User: The target is a helicase associated domain-containing protein from Streptomycetaceae, possibly just one domain of it.

Target sequence: MERARRRERARSSQWTTTWASNLAAARQYAERGGHLDVPRSHVETIDGTAHTLGIFIANQRARRAGLAPERVAELTALGMRWG

Starting antibody Fv: VH: QVQLQESGPGLVKPSQTLSLTCTVSAYFTTDIYQDNWIRQHPGKGLEWIGYISSSGSTNYNPSLKSRVTISRDTSKNQFSLKLSSVTAADTAVYYCARLELSKSTLSWGQGTTLTVSS VL: DIQMTQSPSSLSASVGDRVTITCRASQNIGSVLAWYQQKPGKVPKPLIYSADYLQSGVPSRFSGSGSGTDFTLTISSLQPEDVATYFCHQRFGGRGTFGAGTKLELK

Co-folded model of the target and the binder:
Amino acid sequence: MERARRRERARSSQWTTTWASNLAAARQYAERGGHLDVPRSHVETIDGTAHTLGIFIANQRARRAGLAPERVAELTALGMRWG
Amino acid sequence: QVQLQESGPGLVKPSQTLSLTCTVSAYFTTDIYQDNWIRQHPGKGLEWIGYISSSGSTNYNPSLKSRVTISRDTSKNQFSLKLSSVTAADTAVYYCARLELSKSTLSWGQGTTLTVSS
Amino acid sequence: DIQMTQSPSSLSASVGDRVTITCRASQNIGSVLAWYQQKPGKVPKPLIYSADYLQSGVPSRFSGSGSGTDFTLTISSLQPEDVATYFCHQRFGGRGTFGAGTKLELK
């Protein structure tokens, strides 16, 4: 129980770092345009750092079945179209 | 369910500043949204005026930008439109509308008619 | 800014007819287009979002298609209650613009 919870927290922290960065780029795009229908070639810049947002969004849409429910919910809240 | 209601004077004289307020009634979520002002001239189509986002960023129709200010009072769950130097051409029904990003379409208020007349 | 050219400006059709209304964007907007229905004296009602997704509660006779610059709203079998003005709305660039509208009347 203790070891499993520690691994889960560690995995969650790693996901949050990588996922949080991609989600922040998605949020910035969506706040500007009101949608997440991002062209595949689109790069979104946050504080001088480039994110290949179009590829990120396409990958999540293609891998929808494998996404954790909370990640589906986070992208859906930003206007992600899943179908 | 988000509900929006416009309020304002109904009649404004030329050269004055129109001031409209939209009161938003609903349970807030952590959703991201844009609060818009849109108008419809008599017998004509819809014209987007501008928005203020949930983060406070504004964006305005370039043809109106020099005369438009949109602001928010979060303590009252309100956002407002000021349109300066009005003329008869500004006579329209004015709508407030919220875009919740998760829904991808606008939720509209009932609209309020503004007439510019001497 | 992105100009939306909507056609026709008006049309008349009979109950049961297939009706099509088009919008053309002045630049590629992907699929970032919605369709609204406005009945006289009423506020606009959403029909279609993201070009081809049917809004909840909207009858299945309504459909949308297109991407890039050319978009179509279709009513497969016109009903009397579909008499309204229809508008497209783009939001690609953050500065949303509307088409001029199509007034649909019964013959």
């Amino acid at each position: 129980m203790e070891r499993a919870r520690r691994r889960e927290r560690a995995r969650s922290s790693q996901w949050t770092t990588t996922w949080a960065s991609n989600l922040a780029a998605a949020r910035q795009y969506a706040e500007r345009g009101g949608h997440l229908d991002v062209p595949r070639s689109h790069v979104e810049t946050i504080d001088g750092t480039a994110h290949t947002l179009g590829i990120f969004i396409a990958n999540q849409r293609a891998r929808r079945a494998g996404l954790a429910p909370e990640r589906v919910a986070e992208l859906t809240a930003l206007g992600m179209r899943w179908g | 369910q988000v509900q929006l209601q416009e309020s304002g004077p109904g009649l404004v004289k030329p050269s004055q500043t129109l001031s409209l307020t939209c009161t938003v009634s609903a349970y807030f979520t952590t959703d991201i949204y844009q609060d818009n002002w849109i108008r419809q001239h008599p017998g004509k189509g819809l014209e987007w005026i501008g928005y203020i986002s949930s983060s406070g960023s504004t964006n305005y129709n370039p043809s109106l930008k020099s005369r438009v200010t949109i602001s928010r009072d979060t303590s009252k769950n309100q956002f407002s439109l000021k349109l300066s130097s009005v003329t008869a051409a500004d006579t329209a029904v004015y709508y407030c509308a919220r875009l919740e990003l998760s829904k991808s379409t606008l939720s509209w208020g009932q609209g309020t008619t503004l007439t510019v007349s001497s | 800014d992105i100009q939306m050219t909507q056609s026709p400006s008006s049309l008349s059709a009979s109950v049961g007819d297939r009706v099509t209304i088009t919008c053309r964007a002045s630049q590629n907007i992907g699929s970032v287009l919605a369709w609204y229905q406005q009945k006289p004296g009423k506020v606009p009602k959403p029909l279609i979002y993201s070009a081809d997704y049917l809004q909840s509660g909207v009858p299945s006779r309504f459909s949308g298609s297109g991407s890039g610059t050319d978009f179509t709203l279709t009513i497969s079998s016109l009903q009397p209650e579909d008499v309204a003005t229809y508008f497209c709305h783009q939001r690609f660039g953050g500065r949303g613009t509307f088409g001029a509208g199509t007034k649909l009347e019964l013959k």

Reply: All structures and binding outcomes here are computed predictions, untested by experiment.

User: Numbering each chain sequentially, with H: for heavy and L: for light, what does L:p.Tyr53Arg in CDR-L2 do?

Reply: It is predicted to leave binding about the same, so the starting design remains the current lead. Neither version can be placed reliably on the target, leaving no contacts to compare.

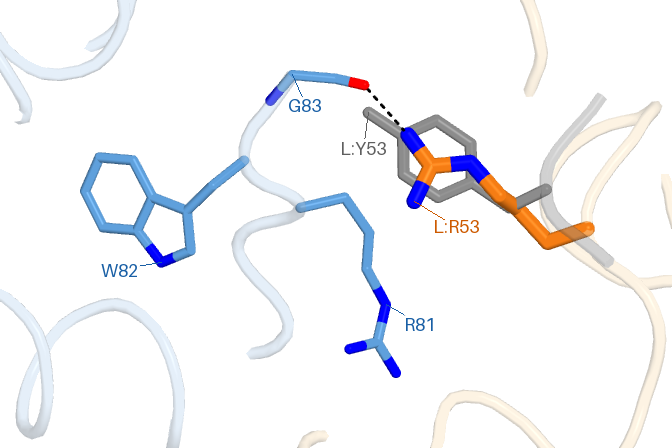
L:p.Tyr53Arg is shown with the old side chain gray, the new one orange, and target Arg81, Trp82 and Gly83 blue. Here and below, any dashes link polar atoms that lie close in one sampled model; the discussion ignores those that don't recur across predictions.

User: What about H:p.Ser53Arg in CDR-H2?

Reply: This mutation is predicted to strengthen binding, and the design becomes the current lead. The antibody now adopts a defined pose, with H:Arg53 lying against target Arg32 and hydrogen bonding to the backbone of target Glu31 and Arg32. Arginine probably reaches carbonyls near this helix end that serine cannot.

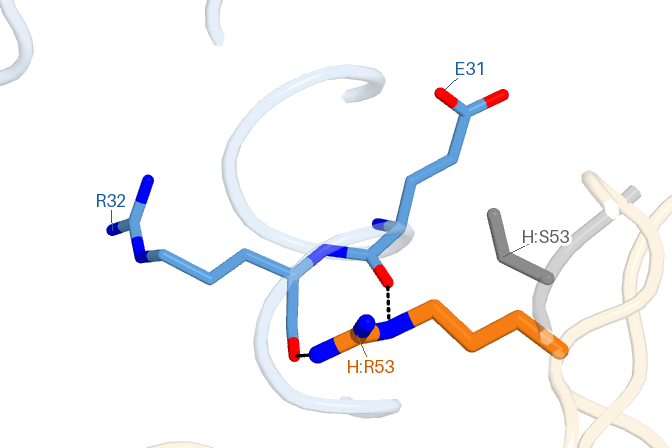
H:p.Ser53Arg appears beside target Glu31 and Arg32.

User: And L:p.Ser50Pro in CDR-L2?

Reply: The calculation strongly disfavors it, so serine stays. L:Ser50 hydrogen bonds to target Asp37, whereas the proline design has no reliable placement. Proline removes the hydroxyl and constrains the backbone, and either could be responsible.

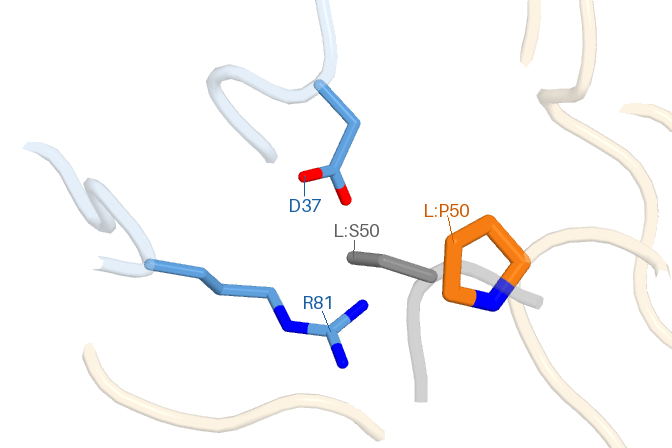
L:p.Ser50Pro is drawn with target Asp37 and Arg81.

User: How does L:p.Tyr53Met fare?

Reply: It is predicted to be harmless, but is not kept. Tyrosine rests against target Arg81 and Gly83, while methionine finds no lasting contact. L:Ser50 trades its hydrogen bond to target Asp37 for packing and a backbone hydrogen bond with target Arg81, and the L:Ser31 backbone bonds to that aspartate instead. These shifts may offset the loss.

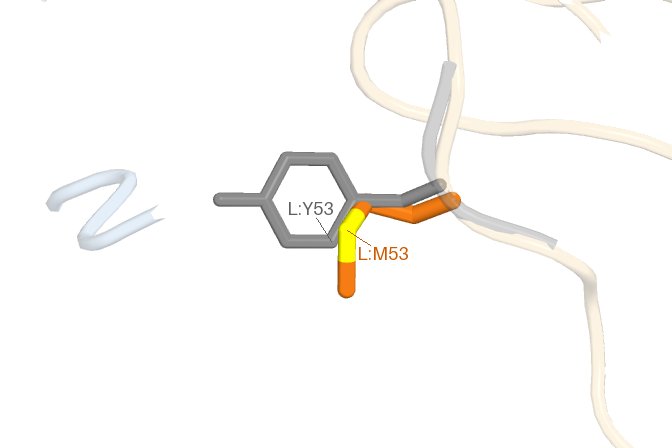
L:p.Tyr53Met is shown with the old binder laid onto the new pose and no target residue close enough to draw.

User: What happens with H:p.Arg53Phe?

Reply: Binding is predicted to weaken, so arginine stays. Phenylalanine touches target Glu31, but its ring cannot donate arginine's hydrogen bonds to the target backbone. Several other contacts rearrange, and new bonds from H:Tyr51 and L:Arg91 to the backbone of target Arg32 and Gly33, respectively, apparently fail to compensate.

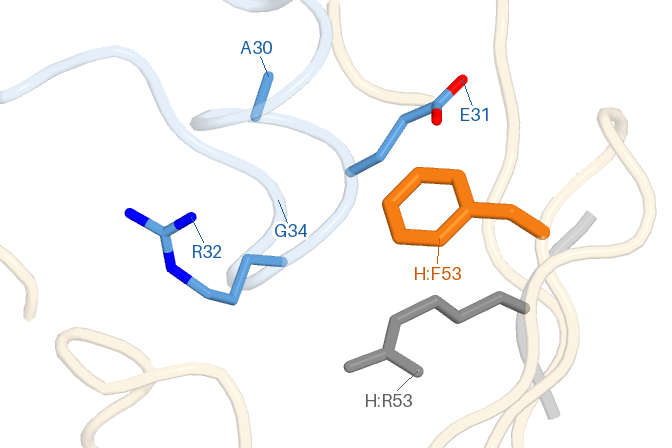
H:p.Arg53Phe appears with target Ala30, Glu31, Arg32 and Gly34.

User: What about H:p.Leu101Glu in CDR-H3?

Reply: This design is strongly disfavored and set aside. H:Leu101 nestles against target Ala30, Gly34 and Leu78, and with glutamate no dependable pose emerges. Burying a charge on this largely nonpolar patch is probably costly.

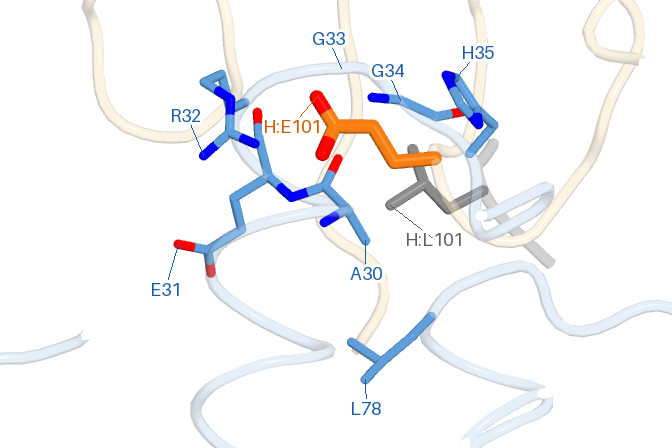
The H:p.Leu101Glu variant is laid onto the earlier pose, with target Ala30 through His35 and Leu78.

User: Does L:p.Ser31Lys in CDR-L1 change anything?

Reply: It is predicted to be very harmful and is dropped. Serine only grazes target Asp37, yet with lysine the antibody's placement becomes uncertain. That faint contact does not explain so large an effect, although a long side chain may fit poorly here.

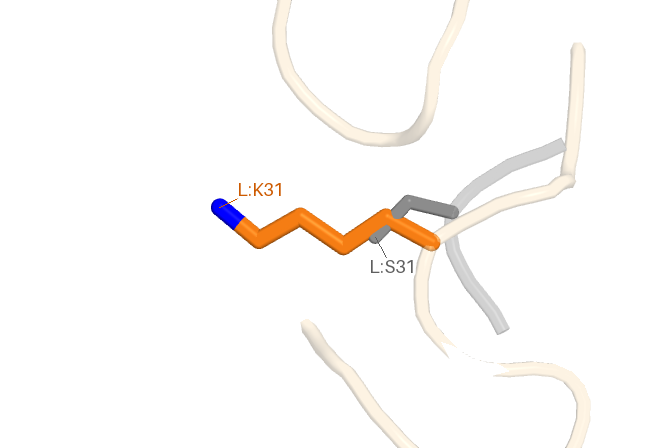
L:p.Ser31Lys is shown with no target residue near enough to draw.

User: And L:p.Arg91His in CDR-L3?

Reply: The mutation is predicted to weaken binding greatly, so the current lead stands. L:Arg91 hydrogen bonds to the backbone of target Gly34, while the histidine design lacks a convincing pose. Histidine is shorter and mostly neutral, so it may be unable to supply that bond.

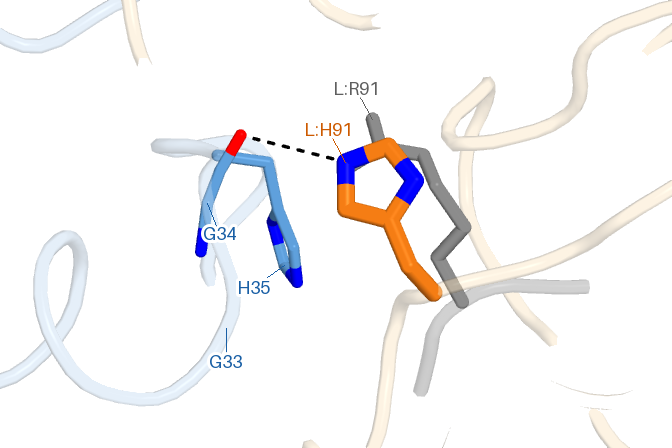
L:p.Arg91His is drawn beside target Gly33, Gly34 and His35.

User: What does L:p.Gly30Arg do in CDR-L1?

Reply: It is predicted to be helpful and joins the current lead. Glycine has no consistent contact, but arginine forms a salt bridge with target Asp37, hydrogen bonds to its backbone, and lies along target Asp37, Val38 and Pro39. The L:Ser31 backbone also replaces L:Ser50 as a partner for that aspartate. A long, positive side chain seems to suit both the charge and shape of this loop.

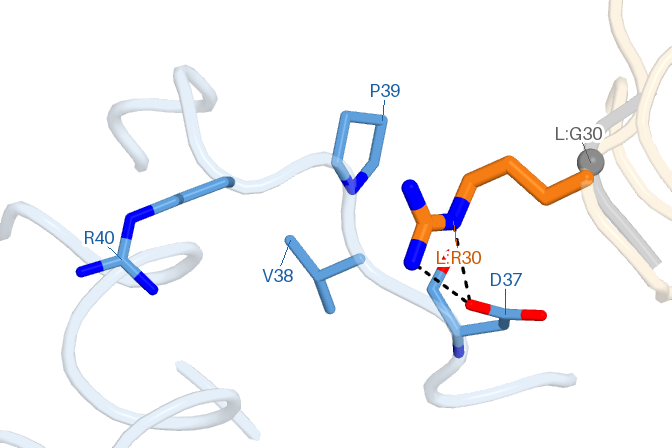
L:p.Gly30Arg appears with target Asp37, Val38, Pro39 and Arg40, the old binder laid onto the new pose.

User: How about H:p.Ser104Gln in CDR-H3?

Reply: The calculation favors it, making this design the current lead. Serine merely brushes target Arg81, whereas glutamine hydrogen bonds to the backbone of target Gly34 and sits against target His35 and Gly79. Its extra length probably brings a polar group within reach of that backbone.

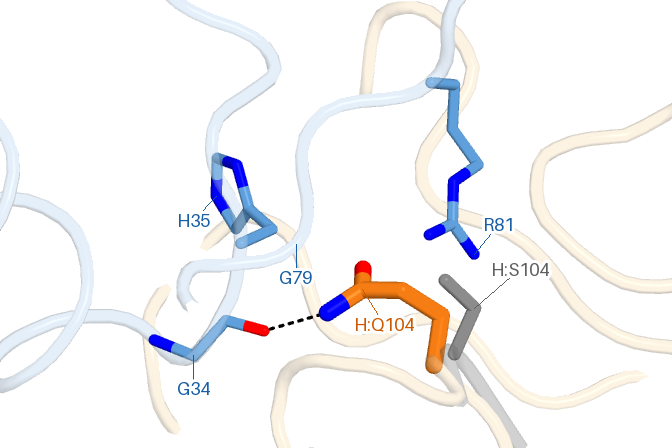
H:p.Ser104Gln is shown among target Gly34, His35, Gly79 and Arg81.

User: And nearby, H:p.Ser102Leu?

Reply: That is predicted to be harmful, so serine stays. H:Ser102 touches target Ala77 and uses its own backbone to hydrogen bond with target Arg81. Leucine loses both and meets target Thr76 instead, suggesting that its bulk shifts the loop.

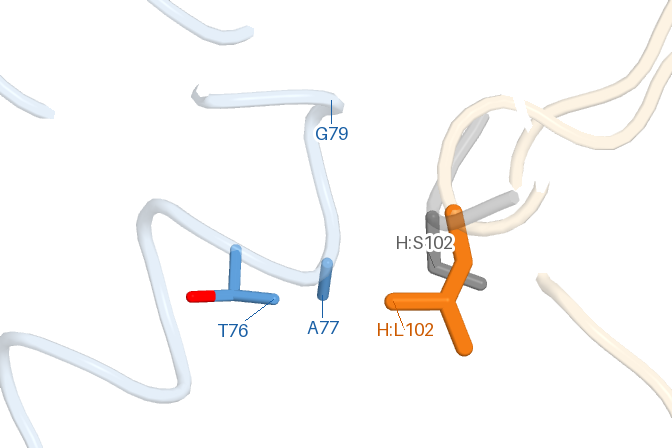
H:p.Ser102Leu appears with target Thr76, Ala77 and Gly79.

User: What comes of L:p.Tyr53His?

Reply: Predicted binding is essentially unchanged, and the current lead keeps tyrosine. Histidine exchanges contacts with target Arg81 and Gly83 for a hydrogen bond to the backbone of target Trp82. Elsewhere, H:Arg53 and H:Ser55 gain contacts with target Glu31, H:Gln104 loses those with target Gly34 and His35, and L:Arg30 nears the like charge of target Arg61. Gains and losses seem to cancel.

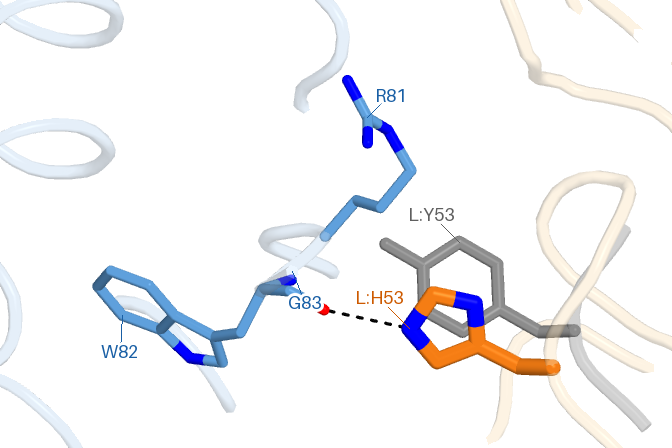
L:p.Tyr53His is drawn with target Arg81, Trp82 and Gly83.

User: What about H:p.Ile32Val in CDR-H1?

Reply: The calculation neither favors nor disfavors it, and it is not carried forward. Isoleucine touches target Arg27 and Glu31, while the shorter valine reaches only the glutamate. Isoleucine's contact with the arginine apparently contributes little.

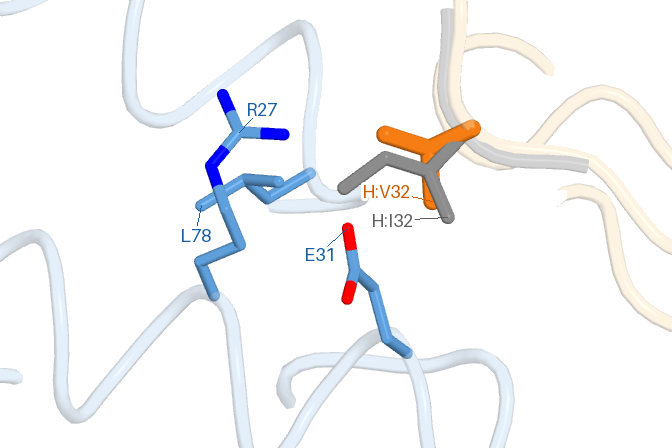
H:p.Ile32Val is shown near target Arg27, Glu31 and Leu78.

User: And L:p.Val32Ile in CDR-L1?

Reply: It is predicted to weaken binding, so valine remains. Both side chains lean on target His35 and Asp37, so the contacts do not explain the difference. There may be little room for an extra carbon.

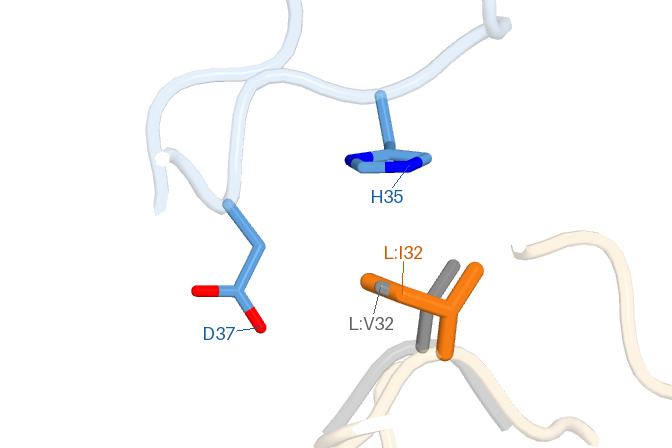
L:p.Val32Ile appears beside target His35 and Asp37.

User: How does H:p.Ile32Tyr fare?

Reply: Binding is predicted to strengthen, and this design takes over as the current lead. Tyrosine keeps isoleucine's contacts with target Arg27 and Glu31, extends to target Ala77 and Leu78, and adds a hydrogen bond to that arginine. Its ring spans two helices, which plausibly accounts for the gain.

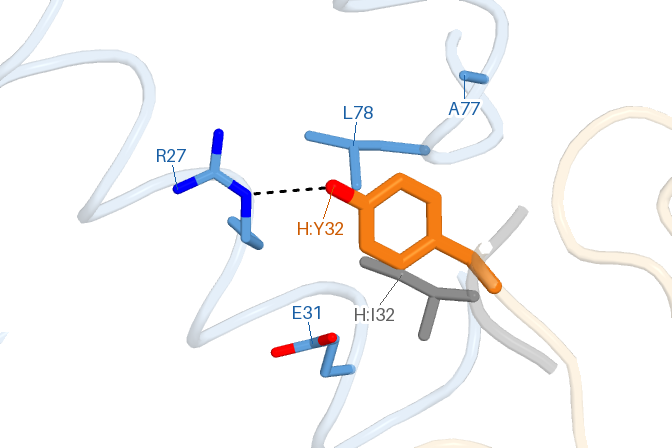
H:p.Ile32Tyr is drawn with target Arg27, Glu31, Ala77 and Leu78.

User: Then what does H:p.Tyr32Phe do?

Reply: It is predicted to be harmless, though tyrosine stays. Phenylalanine packs against the same residues but loses the hydrogen bond to target Arg27. Because only the hydroxyl is removed, this points to the ring as the main source of tyrosine's advantage.

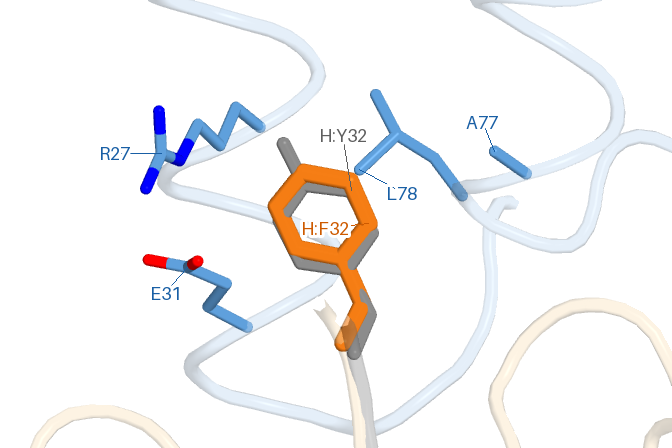
H:p.Tyr32Phe is shown with target Arg27, Glu31, Ala77 and Leu78.

User: What about L:p.Asp52Thr in CDR-L2?

Reply: It is predicted to weaken binding sharply and is discarded. Aspartate makes only glancing contact with target Arg81, yet the threonine design cannot be placed with confidence. Such slight contact leaves the result unexplained, though charge attraction or support for the loop's shape may matter.

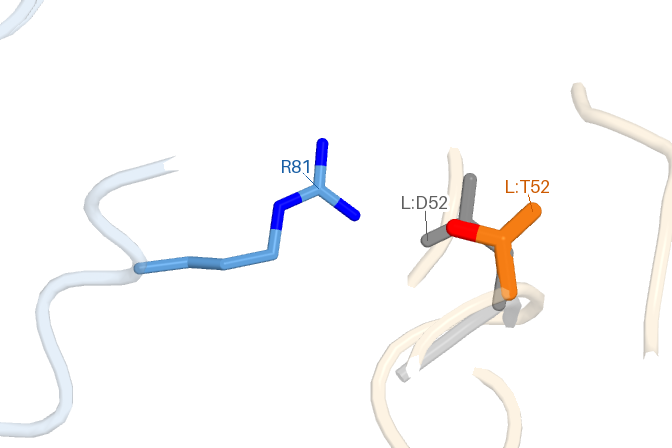
The L:p.Asp52Thr variant is laid onto the earlier pose beside target Arg81.

User: And L:p.Tyr53Gly?

Reply: Predicted binding stays about level, so the current lead is retained. Tyrosine lies against target Arg81 and Gly83, hydrogen bonding to the former and to the latter's backbone. Glycine scarcely reaches that arginine, but L:Tyr49 now packs against it, perhaps making up for the missing ring.

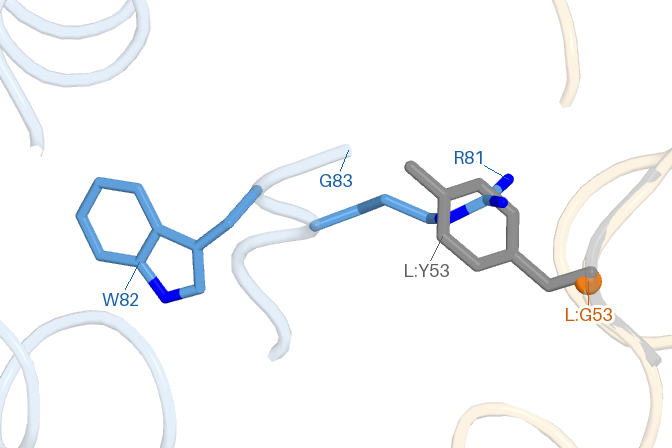
L:p.Tyr53Gly appears with target Arg81, Trp82 and Gly83.

User: Which design is best overall, and what does this target want from a binder?

Reply: The best design combines H:p.Ser53Arg, L:p.Gly30Arg, H:p.Ser104Gln and H:p.Ile32Tyr. It is strongly favored over the start and has a confidently predicted interface.

Final design: VH: QVQLQESGPGLVKPSQTLSLTCTVSAYFTTDYYQDNWIRQHPGKGLEWIGYIRSSGSTNYNPSLKSRVTISRDTSKNQFSLKLSSVTAADTAVYYCARLELSKQTLSWGQGTTLTVSS VL: DIQMTQSPSSLSASVGDRVTITCRASQNIRSVLAWYQQKPGKVPKPLIYSADYLQSGVPSRFSGSGSGTDFTLTISSLQPEDVATYFCHQRFGGRGTFGAGTKLELK

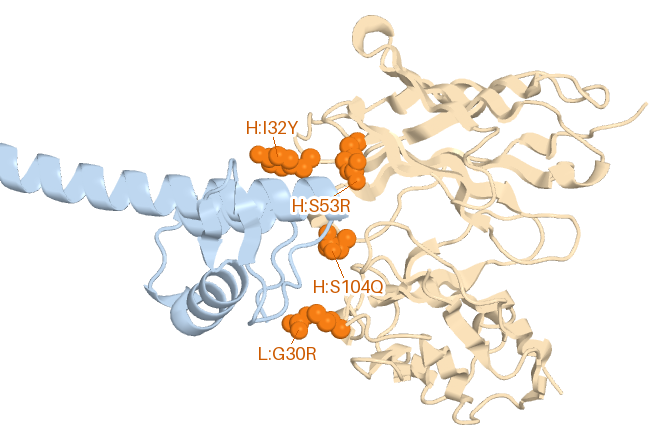
The whole final complex shows the target in pale blue, the binder in pale orange, and side chains that differ from the start as orange spheres.

The predictions favor long hydrogen bond donors facing the target backbone from Glu31 to Gly34, as supplied by H:Arg53, H:Gln104 and L:Arg91. They also favor L:Arg30 opposite target Asp37, an aromatic ring at H:32 spanning the helices, and nonpolar H:Leu101 against target Ala30 and Leu78. L:Phe92 contacts target His35, though no mutation tests its importance.

Compact residues appear preferable at L:Ser31, L:Val32 and H:Ser102, and L:Asp52 seems worth keeping despite its slight contact. The calculation disfavors glutamate at H:101, proline at L:50, phenylalanine at H:53 and histidine at L:91. L:Tyr53 tolerates every replacement tried, so a residue's visible contacts alone do not show how much predicted binding depends on it.